Designing a minibinder for a betaproteobacterial pyrimidine 5'-nucleotidase

Target, pyrimidine 5'-nucleotidase from Betaproteobacteria: MRFLADACFAIQKSKVRPVAWIFDFDNTLFASGREIFPLINEKMTRYIEQHLCVDRDEANRLRKLYWDQYGATMTGLVRHHDIDAEHFLEKTHDIGDLSGFVYRSSRLMQLLRNISGKKFIFSNSPAAYLKEMLKLLGIGRYITDAFSIESTNMNPKPSAIGFRKLLKNHNLNASQCVMVEDSLVNLVTAKRLGMKTVWVARNSKRMSWIDARASHLY

Starting binder and first baseline: MKKAILKFTFKTEKDRKEYRKFVDEVKKYIAVEVLKETKKTVTILVPSDNKMVLYAGIADLPDSERERLN

Folding the sequences together gives this model.
């Protein structure tokens, strides 16, 4: 059993200590896939049904297709159906009170307190969602900056645009940064930029370009 | 090990050349073989569980298309 904290501490023990940690949020710092993502995905399916005038089966097909093609459903909808990105994100992330889904974790707080360097969030999710989740988790005080989809000007990972903007805004050298992610496609971009890579996946495999792996959050 | 055959199609030769540089870079890390390359296309053989790595290279090439051939 490999916890995220163990992977991060293994990186920290290397010859070159990280200056900055860049964390994906969903399914990396919080298990969003259990309860939150089903709600968002349902709103995405309904949005597609209504705005493209297709039935539920076709809406689900498009939602999954564009996620697979682009790493984000929004990107396919904007590109192929002229959907307004801001409107889509607003309508699909209006999922009500999040407090019932979020529990504070002493292990997460301990990780963020005990690793050295600046800590950033870099997520394809909207700023309002991230802000509320960080408040509910009680971890905002450990985070130097949170990069949302708006922070990237609607250019989601694995596009390098958001990565480069985060690095530039905070005067960071990629070689001194660690990217912590559940998505291999996003970790490829991080590695190409020169970052160390931590992969969070239940059945992760050893790969030469992955510097550490975790199977469990906390 | 199962393998995927992926065809990537680009709007311009410039984009195809940029993508080919990415493929040559990732060859250092995963078992990738270029099966065919034209002015605007690249066809690649890759282990199926690593196919998502190749999609990262088109994220900043918005007019590119991909197709799995097998």
């Amino acid at each position: 059993m490999r916890f995220l904290a163990d992977a991060c501490f293994a990186i920290q023990k290397s010859k070159v200590r990280p200056v900055a940690w860049i964390f994906d949020f969903d399914n990396t710092l919080f298990a969003s896939g259990r309860e939150i993502f089903p709600l968002i995905n349902e709103k995405m399916t309904r949005y597609i049904e209504q705005h493209l005038c297709v039935d539920r089966d076709e809406a689900n097909r498009l939602r999954k297709l564009y996620w697979d093609q682009y790493g984000a459903t929004m990107t396919g909808l904007v590109r192929h159906h002229d959907i307004d990105a801001e409107h889509f994100l607003e309508k699909t992330h209006d999922i009500g009170d999040l407090s019932g889904f979020v529990y504070r974790s002493s292990r997460l707080m301990q990780l963020l307190r005990n690793i050295s360097g600046k800590k950033f969030i870099f997520s394809n999710s909207p700023a309002a969602y991230l802000k509320e989740m960080l408040k509910l988790l009680g971890i905002g005080r450990y985070i130097t900056d949170a990069f949302s989809i708006e922070s990237t000007n609607m250019n989601p990972k694995p596009s390098a645009i958001g990565f480069r903007k985060l690095l530039k805004n905070h005067n960071l050298n990629a070689s001194q940064c660690v990217m912590v992610e559940d998505s291999l496609v996003n970790l490829v971009t991080a590695k190409r930029l020169g970052m160390k890579t931590v992969w969070v996946a239940r059945n992760s495999k050893r790969m030469s370009w992955i510097d550490a792996r975790a199977s469990h959050l906390y | 090990m199962k393998k995927a055959i992926l065809k990537f199609t680009f709007k311009t030769e410039k984009d195809r050349k940029e993508y080919r540089k990415f493929v040559d870079e990732v060859k250092k890390y995963i078992a990738v073989e270029v099966l065919k390359e034209t002015k605007k296309t690249v066809t690649i053989l890759v282990p199926s569980d690593n196919k998502m790595v190749l999609y990262a290279g088109i994220a900043d090439l918005p007019d590119s298309e991909r197709e799995r051939l097998n």

All structures here are computer models, and the effects on binding are predicted from their interfaces rather than measured.

1. Q: What does A56→F, in the binder's second helix, do to the baseline?

A: The mutant ranks far lower. A56 rests against the target's V185 and V188, whereas the phenylalanine version cannot be placed on the target with confidence. A methyl group fits this hydrophobic spot, and an aromatic ring is probably too large for it.

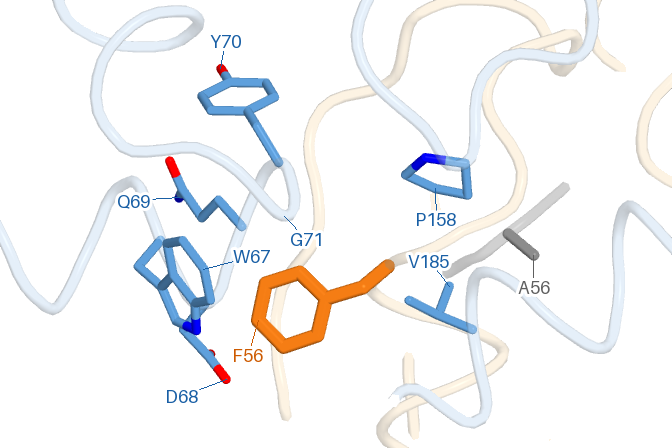
A56→F laid onto the baseline pose near target Y70, P158 and V185, with the old side chain gray, the new one orange and target residues blue. The close-ups each come from a single predicted structure, whose polar contacts are dashed; the text goes by what most predictions agree on, which may be fewer bonds.

2. Q: How does the binder fare with I30→T, A56→L and D63→L together?

A: It underperforms badly in silico. In the baseline, loop residue I30 grazes target W209, and D63 holds target R79 through a salt bridge and a backbone hydrogen bond. No reliable pose emerges for the mutant. Leucine may crowd position 56 and cannot replace the charge at 63, but these effects are not separated.

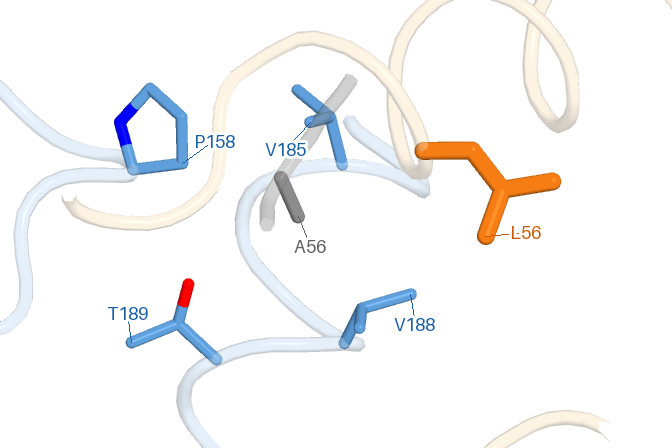
A56→L laid onto the baseline pose beside target P158, V185, V188 and T189.

3. Q: What follows from combining D49→E, A56→K and R66→Q?

A: Predicted affinity is much lower, with no dependable binding geometry. D49, in the second helix, pairs with target K205. R66, on a strand, forms a salt bridge with target D68, packs against Q69 and hydrogen-bonds to the backbone of both. Lysine among the target's valines is a plausible problem, though any of the three mutations could contribute.

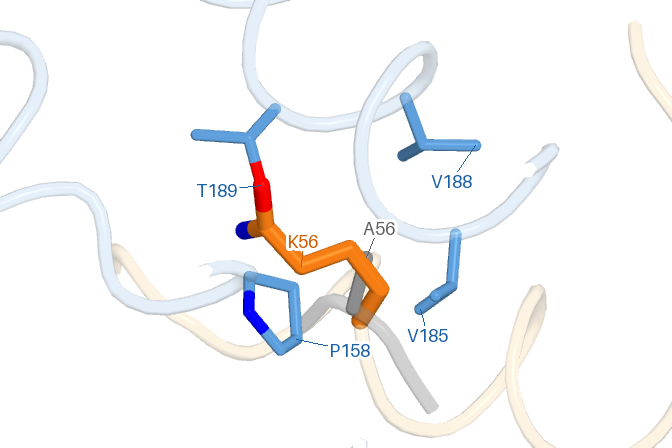
A56→K with target P158, V185, V188 and T189.

4. Q: What is the effect of F22→M in the binder's first helix?

A: It is expected to reduce affinity. F22 lies against target V188 and R192, and with methionine the pose becomes uncertain. Both side chains are hydrophobic, so the broad, rigid ring may be what matters.

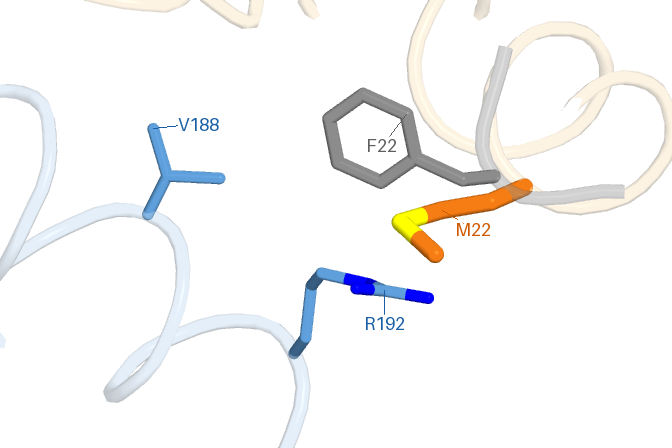
F22→M laid onto the baseline pose next to target V188 and R192.

5. Q: Where does a mutant carrying F22→L, I30→E and D63→E rank?

A: Far below the baseline, and the model cannot settle how it docks. It gives up the ring facing target V188 and R192, puts a charge at a position that brushes target W209, and lengthens the acid paired with target R79. Losing the ring fits the previous result, but is not isolated here.

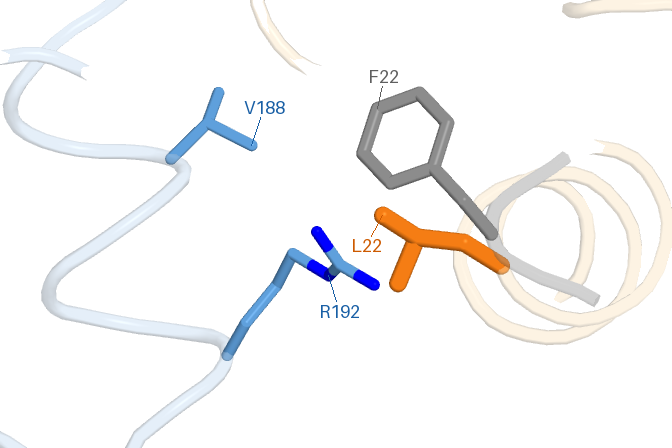
F22→L laid onto the baseline pose with target V188 and R192.

6. Q: What happens with D49→Y, A56→Y and D63→Q?

A: The combination is predicted to be severely damaging, and yields no trustworthy pose. It removes the acids that pair with target K205 and R79, and again puts a ring where alanine meets the target's valines. Given A56→F, that ring alone might be enough.

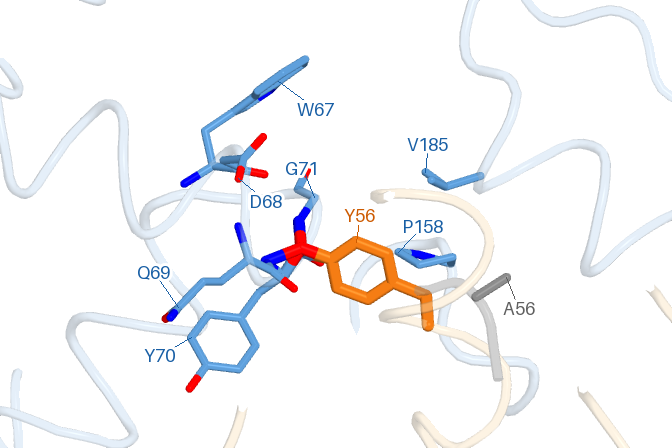
A56→Y near target Y70, P158 and V185.

7. Q: How do D49→G, D63→E and R66→S compare with the baseline?

A: Together they are predicted to be tolerated, ranking about level, and the baseline stays. All three original salt bridges disappear: G49 only skims target L184, E63 has no lasting partner, and S66 hydrogen-bonds to target Q69. Binder A56 also leaves target V185, while binder K51 gains a salt bridge with target D68, and M52 and Y55 pack against that same residue. The original charge pairs seem replaceable, which casts more suspicion on position 56 in mutants 2, 3 and 6.

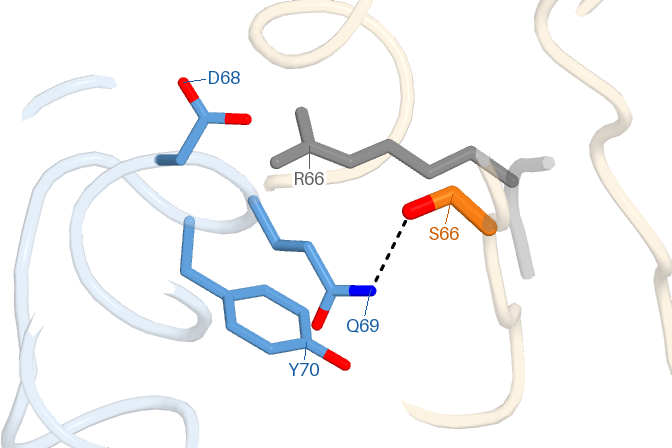
R66→S with target D68, Q69 and Y70.

8. Q: What comes of A59→R, late in the binder's second helix?

A: Predicted affinity drops steeply. A59 sits against P158 and S159 in a target loop, and the arginine mutant has no credible placement. Such a close approach probably leaves little room for a long, charged side chain.

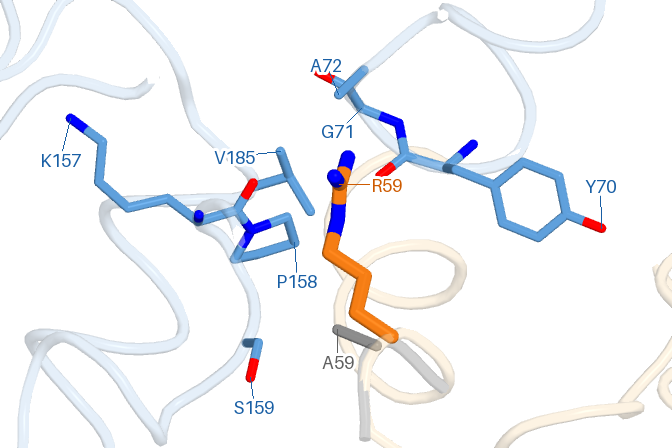
A59→R laid onto the baseline pose near target K157, P158 and S159.

9. Q: How does Y29→H, in the binder's first helix, turn out?

A: It underperforms in silico. Y29 packs against target W209, but histidine leaves the docking in doubt. Its smaller, more polar ring presumably covers the tryptophan less well.

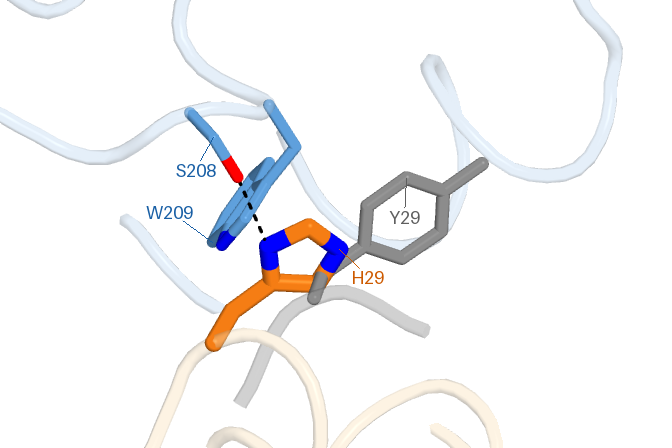
Y29→H beside target S208 and W209.

10. Q: What does R66→M do on its own?

A: It ranks far higher and becomes the baseline. Methionine keeps the packing on target Q69, while giving up arginine's hydrogen bonds and its salt bridge with target D68. Binder Y55 now packs against target D68 and Q69, and binder I58 against target Y70. The contact of A56 with target V185 and the salt bridge of D63 with target R79 are lost. A neutral, flexible side chain may let the second helix settle against this patch, and it avoids the cost of stripping water from a charge.

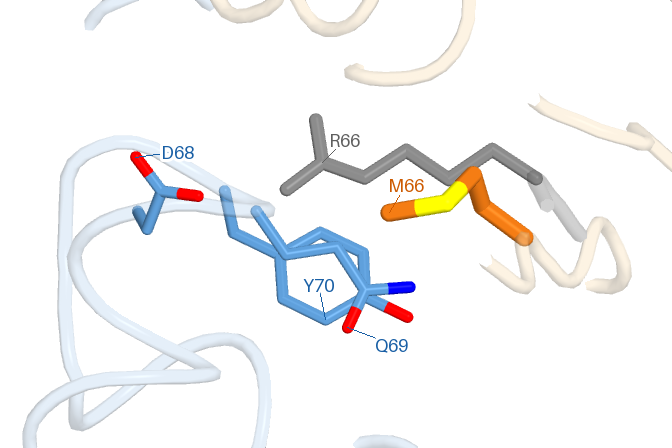
R66→M with target D68, Q69 and Y70.

11. Q: What is the result of adding F22→Y, E25→K and E65→A?

A: These are expected to reduce affinity greatly, and no convincing complex forms in the model. F22 and E25, both in the first helix, lie against target R192, with E25 forming a salt bridge; E65 has no regular target partner. Lysine would turn that attraction into repulsion, and tyrosine adds a hydroxyl near target V188. Their separate shares are unknown.

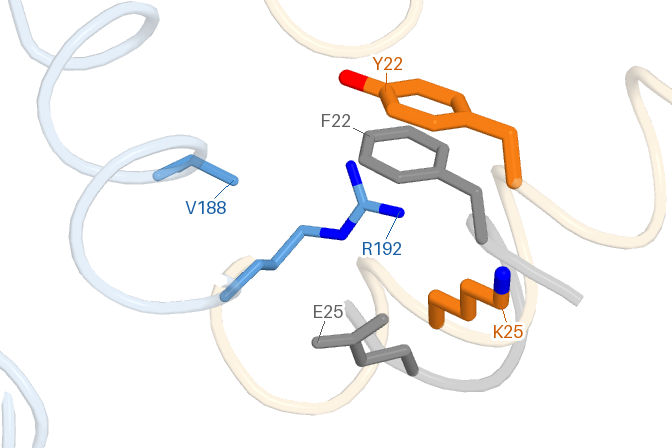
F22→Y and E25→K with target V188 and R192.

12. Q: How does the baseline respond to V53→L, S64→A and R68→E?

A: The mutant outperforms it in silico and takes its place. In the second helix, V53 packs against target V188, whereas L53 reaches L184 too. Binder M52 also gains contact with target D68. Position 64 just brushes target R79 either way, and binder position 68 makes no persistent contact. Leucine's reach is the likeliest explanation, though three residues change at once.

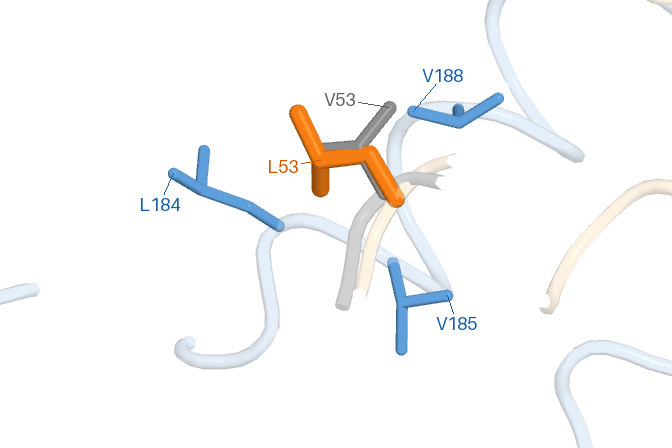
V53→L with target L184, V185 and V188.

13. Q: What if L53→V is made while A64 and E68 stay?

A: Predicted affinity is lower. Valine loses target L184 and only grazes V188. Binder F22 loses its packing on target V188, and M52 on target D68, although A64 gains a backbone hydrogen bond to target R79. This reversal isolates position 53 and supports a benefit from leucine, which is retained.

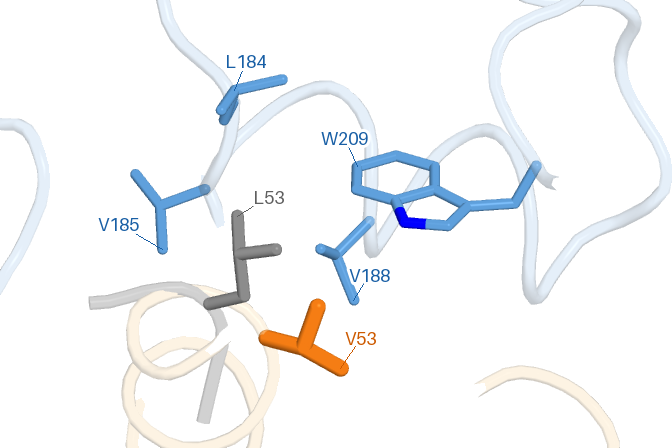
L53→V with target L184, V185, V188 and W209.

14. Q: What is the effect of D49→L in the binder's second helix?

A: It is predicted to be advantageous and is carried forward. By this stage D49 has only a glancing contact with target K205, and L49 has the same. The contacts do not explain the gain.

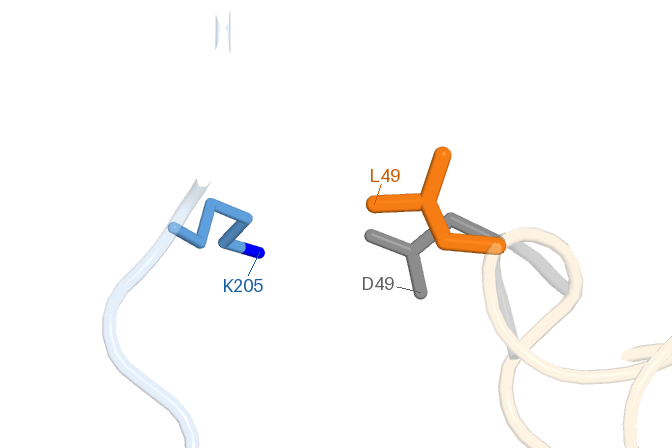
D49→L beside target K205.

15. Q: How do Y29→S, M52→Y and D60→W fare together?

A: They rank far lower, and the pose is no longer reliable. In the baseline, Y29 packs against target K191 and W209, and M52 against target V185. Loop residue D60 rests on target S159 and hydrogen-bonds to it and to the backbone of A160. Serine removes a ring, tyrosine adds bulk, and tryptophan cannot accept hydrogen bonds as aspartate does. Any of these could be responsible.

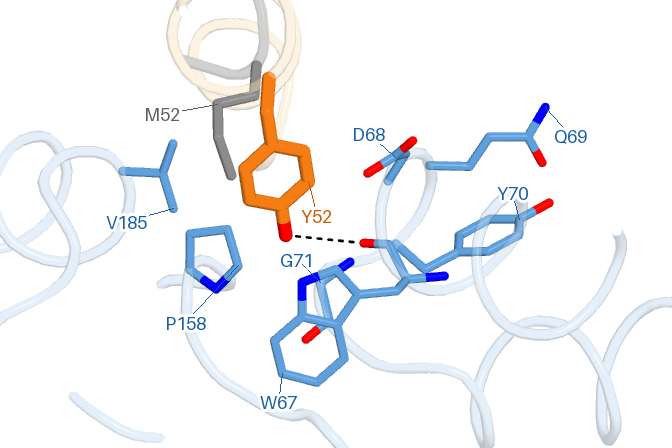
M52→Y near target Y70, P158 and V185.

16. Q: What does L53→P do in the binder's second helix?

A: It is expected to reduce affinity, so leucine stays. L53 now spans target L184, V185 and V188; proline keeps L184 and V188 but trades V185 for W209. Binder Y29 gains a backbone hydrogen bond to target S208, and I30 packs against target W209. These additions evidently do not compensate, perhaps because proline strains the helix and fills the hydrophobic patch less well.

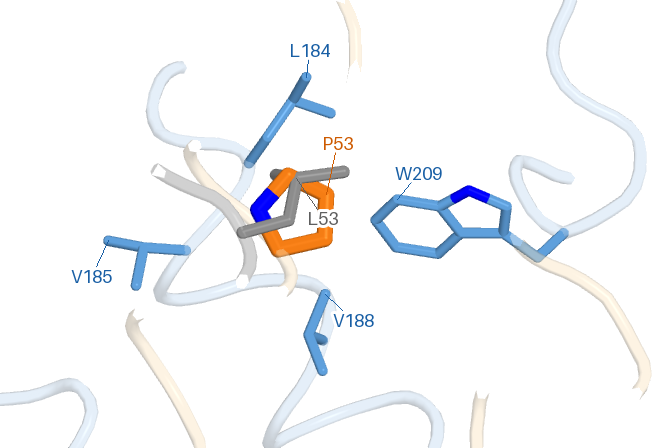
L53→P with target L184, V185, V188 and W209.

The best design overall is mutant 14, which carries D49→L, V53→L, S64→A, R66→M and R68→E. It ranks far higher than the starting binder, and its interface is modelled with confidence.

Final binder: MKKAILKFTFKTEKDRKEYRKFVDEVKKYIAVEVLKETKKTVTILVPSLNKMLLYAGIADLPDAEMEELN

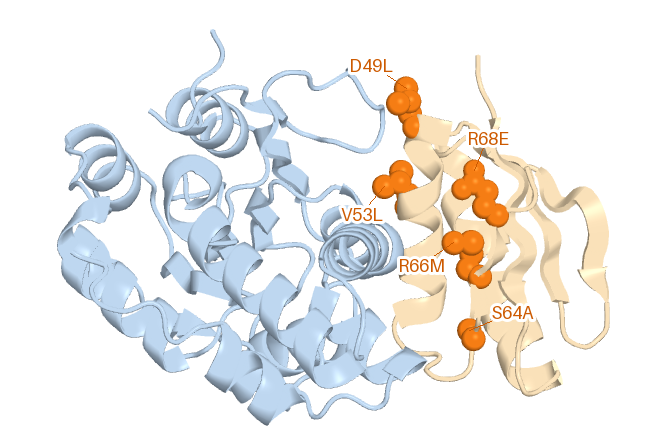
The final complex, with the target pale blue, the binder pale orange and the side chains that differ from the start as orange spheres.

The predictions favor a binder that covers the target's L184, V185 and V188 with well-fitted hydrophobic side chains. Leucine at binder position 53 spans all three and is preferred to valine or proline, with M52 and A56 alongside. Alanine suits 56, and also 59 against target P158 and S159. In the first helix, the models favor phenylalanine at 22 against target V188 and R192, and tyrosine at 29 against target K191 and W209.

At target D68 and Q69, the preference is for packing by binder Y55, with methionine rather than arginine at 66. Leucine ranks above aspartate at 49 for unclear reasons. Binder E25 keeps its salt bridge with target R192, and D60 its hydrogen bonds to target S159 and A160, though neither is tested alone. The backbone of binder I58 and A64 engages target R79.

The predictions argue against bulk at 56 or 59, losing the ring at 22, shrinking it at 29, and preserving a salt bridge at the expense of close packing.